# Mutating a minibinder against 5-carboxymethyl-2-hydroxymuconate isomerase

The target is 5-carboxymethyl-2-hydroxymuconate isomerase from Comamonadaceae, or possibly one domain of it.

Target sequence: MPHITIDYTANLADEVAASQLVETLHQAAIGTGIFPLWGIRTLAQPVRDYRVAGGQADNGFIKVVVRIAPGRDLATRKRVTQTLFDAAVARLAPLYERRPLGFQLELTEFDAELCLQKIHLDPPKEVPAP

Starting minibinder: QTAKEAVREAVQHPELYEALAQDWLNASVEEVAEFQRAIYDVKEEVSPEEREKYYDFKNYMDKVV

A model of the two together, with the target as the first chain:
């Protein structure tokens, strides 16, 4: 399971949609080859009430949190973090040229004993090979 | 024991969930792909009466891997 949550300042809504950031991060998580496909959930939402640094109106920020199950070593967690970060930055590269922009991605682990779920999502018939 | 045999057995026996999850966490990329394929294949064998057992298994694995 990775849950990928993307919060972005609402002044970036068109640019986030155009960059296909949700699809980009979802595919990058698949590309790591270590997560169950049915467990990857990538959600994005605009944040309307925000202030970035000095509060200049054109300042935009994108924050990604990747939450995974515990039990993988630091080298693996760094590889996942880097893989997702690089994929996102590649998509955002044109936007950095056009406006002030910040991007941060953080990977964290959740406590599995404090996670309850009931999910009836079927896997696709064709599971991607790593 | 093959990945499919391990998954089939775990769906029927929840006491095996934790051991299978540890196998997945220690698995290579190729072995993870085999586990994923096995989970898909086992679904095709599950009767309508056993669908909740199948989803209970998947929900556990989703949470811990």
């Amino acid at each position: 399971m990775p849950h990928i949550t993307i919060d972005y300042t609402a002044n970036l809504a068109d640019e986030v949609a155009a960059s296909q950031l949700v699809e980009t991060l979802h595919q990058a998580a698949i590309g790591t080859g270590i997560f169950p496909l049915w467990g990857i959930r990538t959600l994005a939402q605009p944040v309307r009430d925000y202030r970035v640094a000095g509060g200049q109106a054109d300042n935009g920020f994108i924050k990604v949190v990747v939450r995974i199950a515990p039990g993988r070593d630091l080298a693996t967690r760094k590889r996942v973090t880097q893989t997702l970060f690089d994929a996102a930055v590649a998509r955002l590269a044109p936007l950095y040229e056009r406006r002030p922009l910040g991007f941060q991605l953080e990977l964290t682990e959740f406590d599995a004993e404090l996670c309850l779920q009931k999910i009836h999502l079927d896997p696709p018939k064709e599971v991607p090979a790593p | 024991q093959t990945a499919k045999e391990a998954v089939r057995e775990a769906v029927q026996h929840p006491e095996l969930y934790e051991a299978l999850a540890q196998d997945w966490l220690n698995a290579s990329v190729e072995e993870v792909a085999e586990f994923q394929r096995a989970i898909y294949d086992v679904k095709e064998e599950v009767s309508p009466e056993e669908r909740e057992k199948y989803y209970d298994f998947k929900n556990y694995m989703d949470k811990v891997v």

All structures and binding outcomes here are computed predictions, not measurements.

1. Val65Phe ranks worse than the starting design. Val65, the binder's last residue, rests on the target's Pro36 and hydrogen bonds through its backbone to the target's Arg72. With phenylalanine, the binder's placement becomes uncertain, perhaps because the ring needs more room than this spot offers.

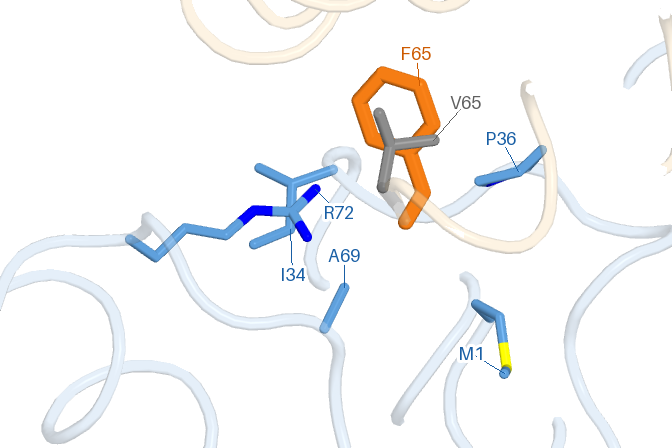
Val65Phe near target Pro36 and Arg72, with the old side chain gray, the new one orange and target residues blue. Throughout, dashed lines are the polar contacts of just the one model drawn; a bond that most other predictions lack is treated as absent in the text.

2. Val29Pro scores level with the starting design, which remains the running best. In the binder's third helix, proline lies against the target's Gly33 just as valine does. Proline often disrupts helices, but is probably tolerated this close to the start of one.

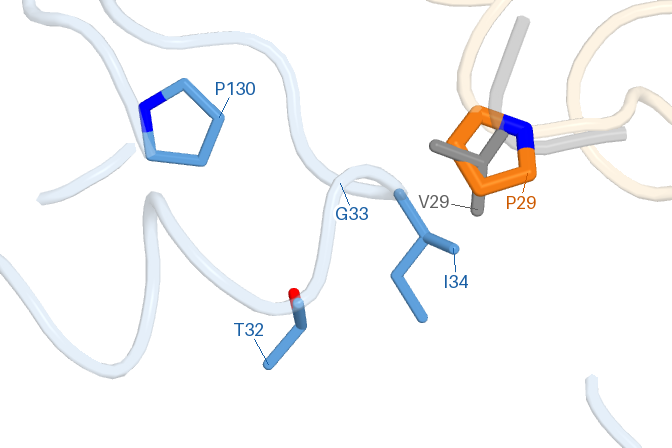
Val29Pro beside target Gly33 and Ile34.

3. Lys63Phe comes out behind in the prediction. Lys63, in the binder's fourth helix, leans on the target's Cys115, and the mutant finds no reliable binding position. A rigid ring may be a poor substitute for a flexible, charged chain here.

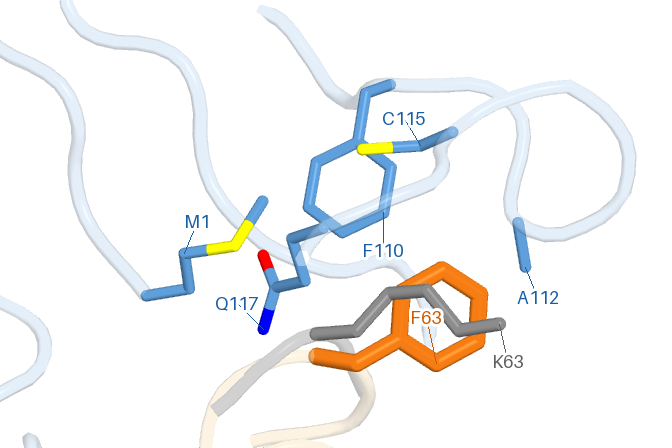
Lys63Phe near target Ala112, Cys115 and Gln117.

4. Trp24Tyr is a poorer predicted binder. From the second helix, Trp24 covers the target's Pro36 and Trp38 and hydrogen bonds to the backbone of its Ile34. The tyrosine mutant cannot be placed with confidence, suggesting that a smaller aromatic group does not reproduce the indole's combination of reach and bonding geometry.

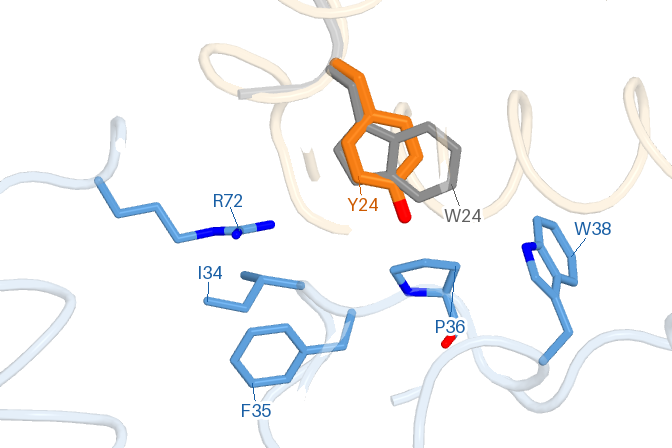
Trp24Tyr with target Ile34, Pro36 and Trp38.

5. Lys58Met scores far above the running best and takes its place. Lys58, in the fourth helix, lies against the target's Trp38 and hydrogen bonds to the backbone of its Leu121. Methionine gives up that bond, but nestles against both Trp38 and Pro123 and bonds to Trp38 through its own backbone. A flexible, uncharged chain plausibly suits these nonpolar neighbors better. Elsewhere, binder Asp62 loses touch with Trp38, while binder Glu30 and Ile39 reach target Pro130 and Pro123, respectively, and binder Gln36 gains a hydrogen bond to the target's Phe35 backbone.

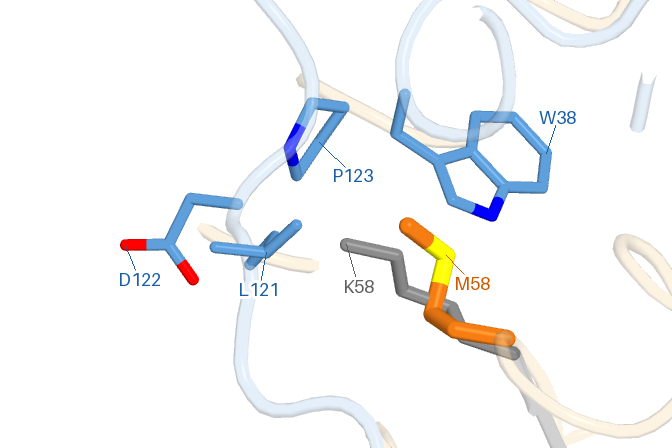
Lys58Met among target Trp38, Leu121 and Pro123.

6. Gln36Asp ranks about the same as the running best, which now carries Met58. In the third helix, Gln36 hydrogen bonds to the target backbone at Phe35 and Leu37. Aspartate keeps the Leu37 bond and the packing against Pro36, Leu37 and Val127. It loses the Phe35 bond with no clear net cost, so a short polar side chain seems acceptable.

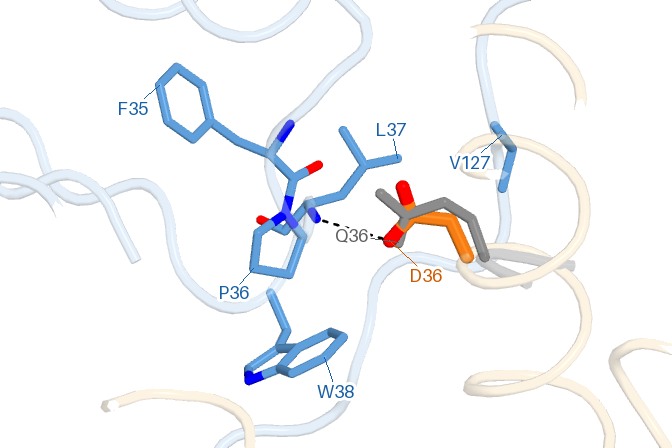
Gln36Asp beside target Phe35, Pro36, Leu37 and Val127.

7. Trp24Leu falls far behind in the prediction. Leucine makes no lasting contact with the target, abandoning tryptophan's bond to Ile34 and its cover over Pro36 and Trp38. The binder's Gln36 and Met58 lose contacts too. Together with the tyrosine mutant, this suggests that the large indole helps seat the surrounding interface.

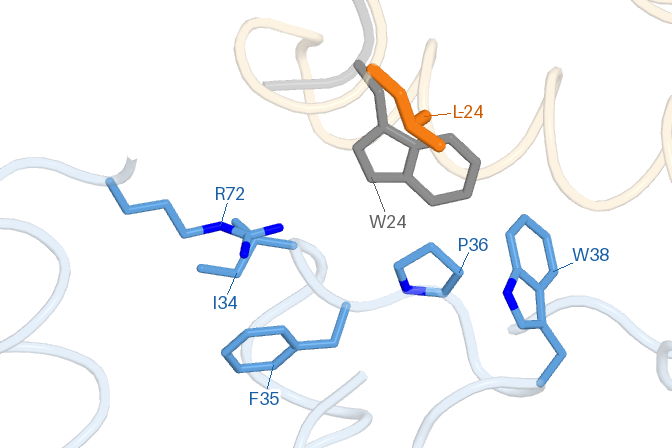
Trp24Leu with target Ile34, Pro36 and Trp38.

8. Val65Ala leaves the ranking essentially unchanged. Alanine still touches the target's Pro36, and the bond to Arg72 survives, since it comes from the binder's backbone. A small side chain appears sufficient where phenylalanine may be too big.

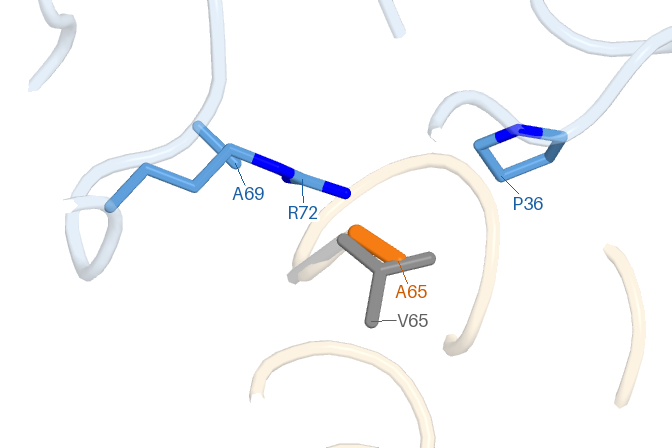
Val65Ala near target Pro36 and Arg72.

9. Val32Tyr is a much poorer predicted binder. Val32 sits in the third helix against the target's Ile34, a pairing of compact nonpolar groups. With tyrosine, no dependable arrangement of the complex emerges, possibly because the larger residue holds the helix away from the target's loop.

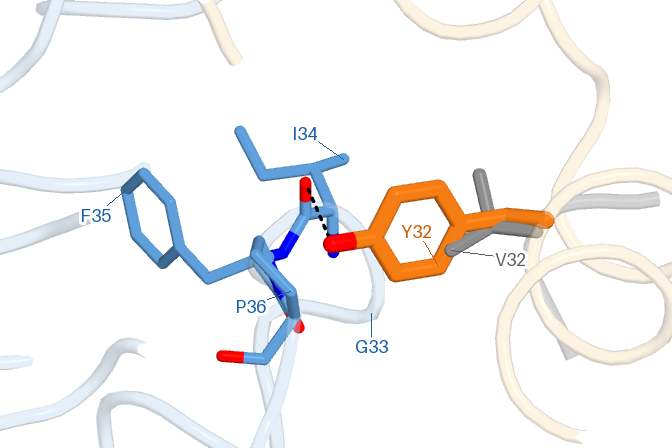
Val32Tyr next to target Gly33 and Ile34.

10. Gln12Leu comes out neither ahead nor behind. Position 12 is in the binder's first helix, and neither side chain holds on to the target. Binder Lys63 picks up a contact with target Ala112, to no evident benefit.

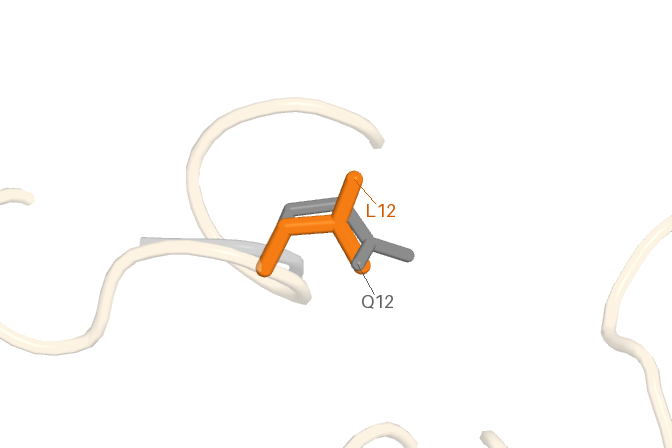
Gln12Leu, with no target residue near enough to draw.

11. Ala33Trp scores below the running best. Ala33, in the third helix, only grazes the target's Val127 and Pro130. Tryptophan spreads across Gly33 and the target's tail from Val127 to Pro130, while binder Val29 loses its contact with Pro130. The added surface does not pay off, perhaps because the bulk disturbs how the tail lies along the helix.

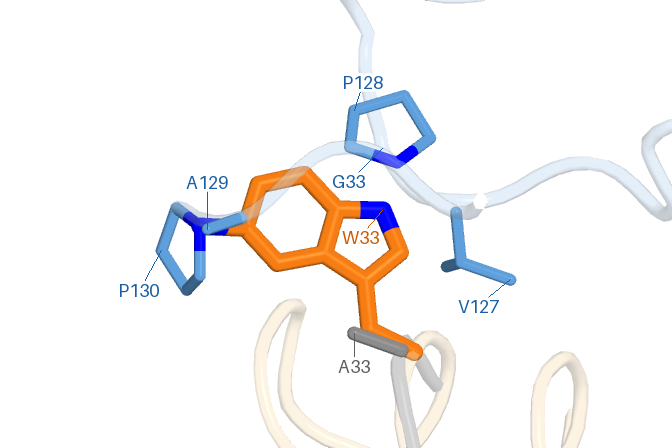
Ala33Trp against target Gly33 and the stretch from Val127 to Pro130.

12. Leu25Ile ties with the running best, or nearly so. Both isomers rest on the target's Arg72 from the binder's second helix, so the position of the side chain's branch seems unimportant.

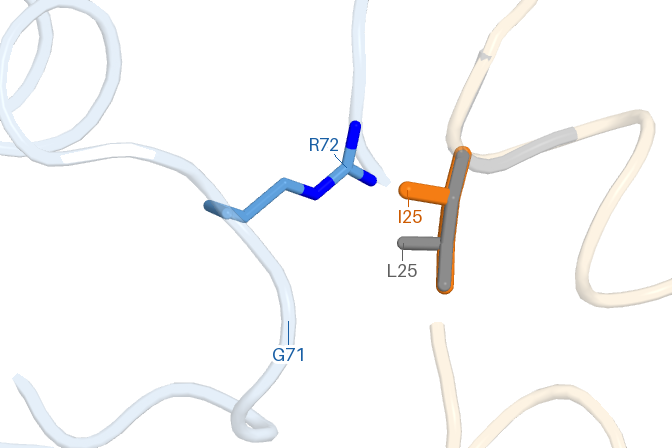
Leu25Ile beside target Gly71 and Arg72.

13. Met58Phe ranks far worse. Phenylalanine still touches the target's Trp38 and Pro123, but the backbone hydrogen bond to Trp38 disappears. The binder's Gln36 also shifts toward Trp38, losing its Phe35 bond and its packing against Leu37. Being nonpolar is apparently not enough at position 58, where methionine can probably bend into a space that a stiff ring distorts.

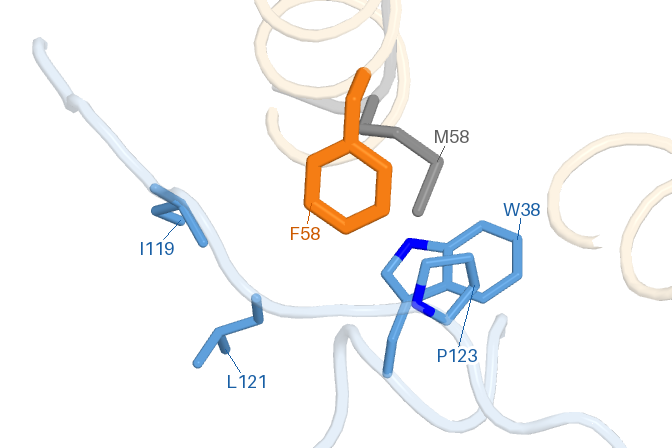
Met58Phe between target Trp38 and Pro123.

14. Ala33Met comes out behind in the prediction. Methionine presses on the target's Val127 and Pro130, which alanine merely brushes, but binder Glu30 parts from Pro130. As with tryptophan, a larger residue gains contact at a neighbor's expense, suggesting that this position is best left small.

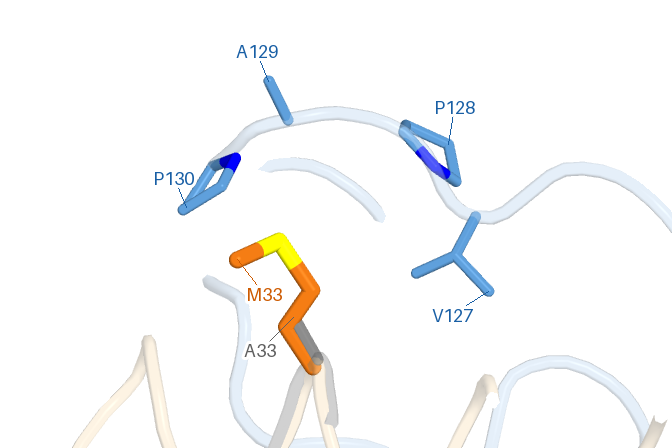
Ala33Met near target Val127 and Pro130.

15. Gln36Val scores far below the running best. Glutamine's side chain bonds to the target backbone at Phe35 and Leu37, which valine's cannot do, and the mutant's placement is left in doubt. Since aspartate is tolerated, the likely problem is the loss of a polar group, perhaps compounded by valine's poor fit in helices.

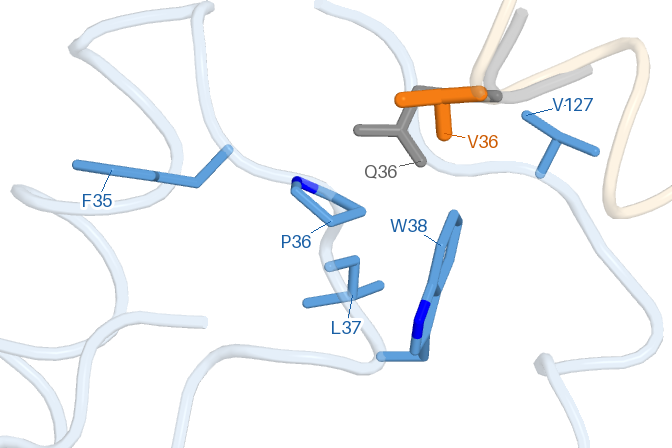
Gln36Val beside target Phe35, Pro36 and Leu37.

16. Gln36Asn is a better predicted binder and becomes the running best, with Met58 retained. Asparagine preserves glutamine's bonds to the target backbone at Phe35 and Leu37 and still touches Leu37 and Val127, though no longer Pro36. Binder Trp24 now reaches target Phe35, binder Val32 meets target Gly33, and binder Asp62 returns to target Trp38. The shorter amide may let the surfaces settle closer while keeping the hydrogen bond donor that aspartate lacks.

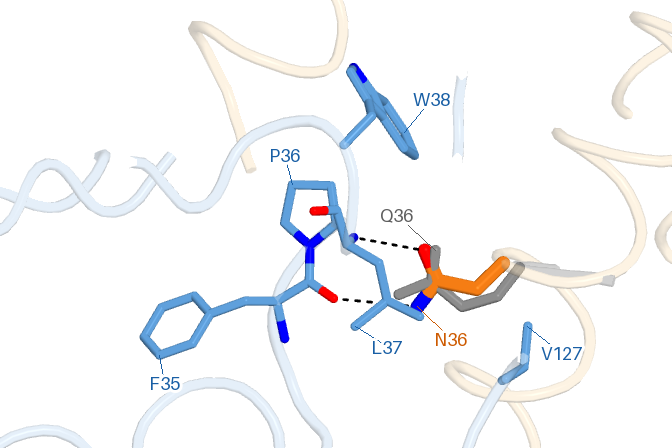
Gln36Asn with target Phe35, Leu37 and Val127.

17. Val32Arg ranks far worse than the new running best. Valine touches the target's Gly33 and Ile34, whereas arginine keeps only Ile34. Binder Leu25 comes away from target Arg72, binder Asp62 from target Trp38, and binder Glu52 loses its salt bridge to target Lys118. Like tyrosine, arginine is probably too large for this close approach.

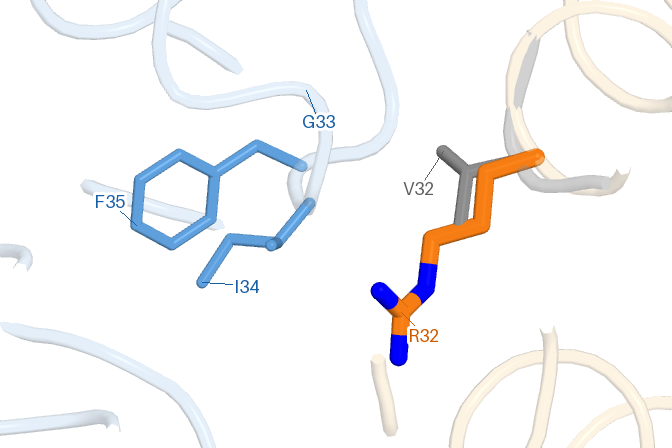
Val32Arg next to target Gly33 and Ile34.

18. Ser47Thr scores about even with the running best and is not kept. Neither residue engages the target from this binder loop. The salt bridge between binder Glu52 and target Lys118 drops out without an apparent penalty, a change the local contacts do not explain.

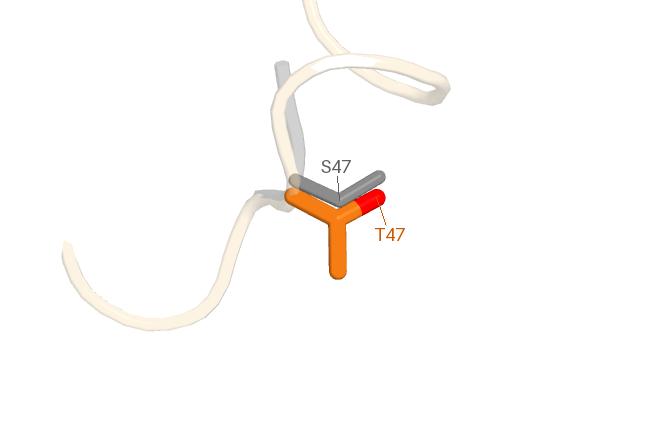
Ser47Thr, with no target residue close enough to show.

The best design overall is Lys58Met + Gln36Asn, which ranks far better than the start and has a confidently predicted interface.

Final minibinder: QTAKEAVREAVQHPELYEALAQDWLNASVEEVAEFNRAIYDVKEEVSPEEREKYYDFMNYMDKVV

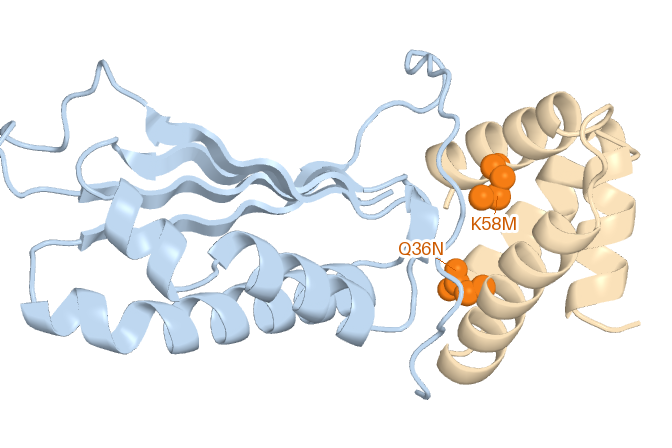
The final complex, with the target pale blue, the binder pale orange and the side chains that differ from the start as orange spheres.

The predictions favor a binder that fits closely around the target's Gly33 to Trp38 stretch. On the binder, that means tryptophan at 24 to cover Pro36 and Trp38 and bond to the Ile34 backbone, a compact valine at 32 against Gly33 and Ile34, and a polar residue at 36, preferably asparagine, to bond to the Phe35 and Leu37 backbone. Position 58 does best with flexible, nonpolar methionine against Trp38 and Pro123.

Polar contacts surround this core. Binder Lys43 and Tyr55 engage target Asp122, binder Asn59 bonds to target Gln117 and Ile119, and binder Asp62 pairs with target Arg41, although no mutant tests these binder positions. Binder positions 12, 25, 29 and 47 accept the substitutions tried, and 65 can shrink to alanine.

The changes the predictions disfavor are smaller residues at 24, valine at 36, bulky residues at 32 or 33, and phenylalanine at 58, 63 or 65. Against this target, side chains that preserve their neighbors' contacts fare better in the models than those that simply add bulk.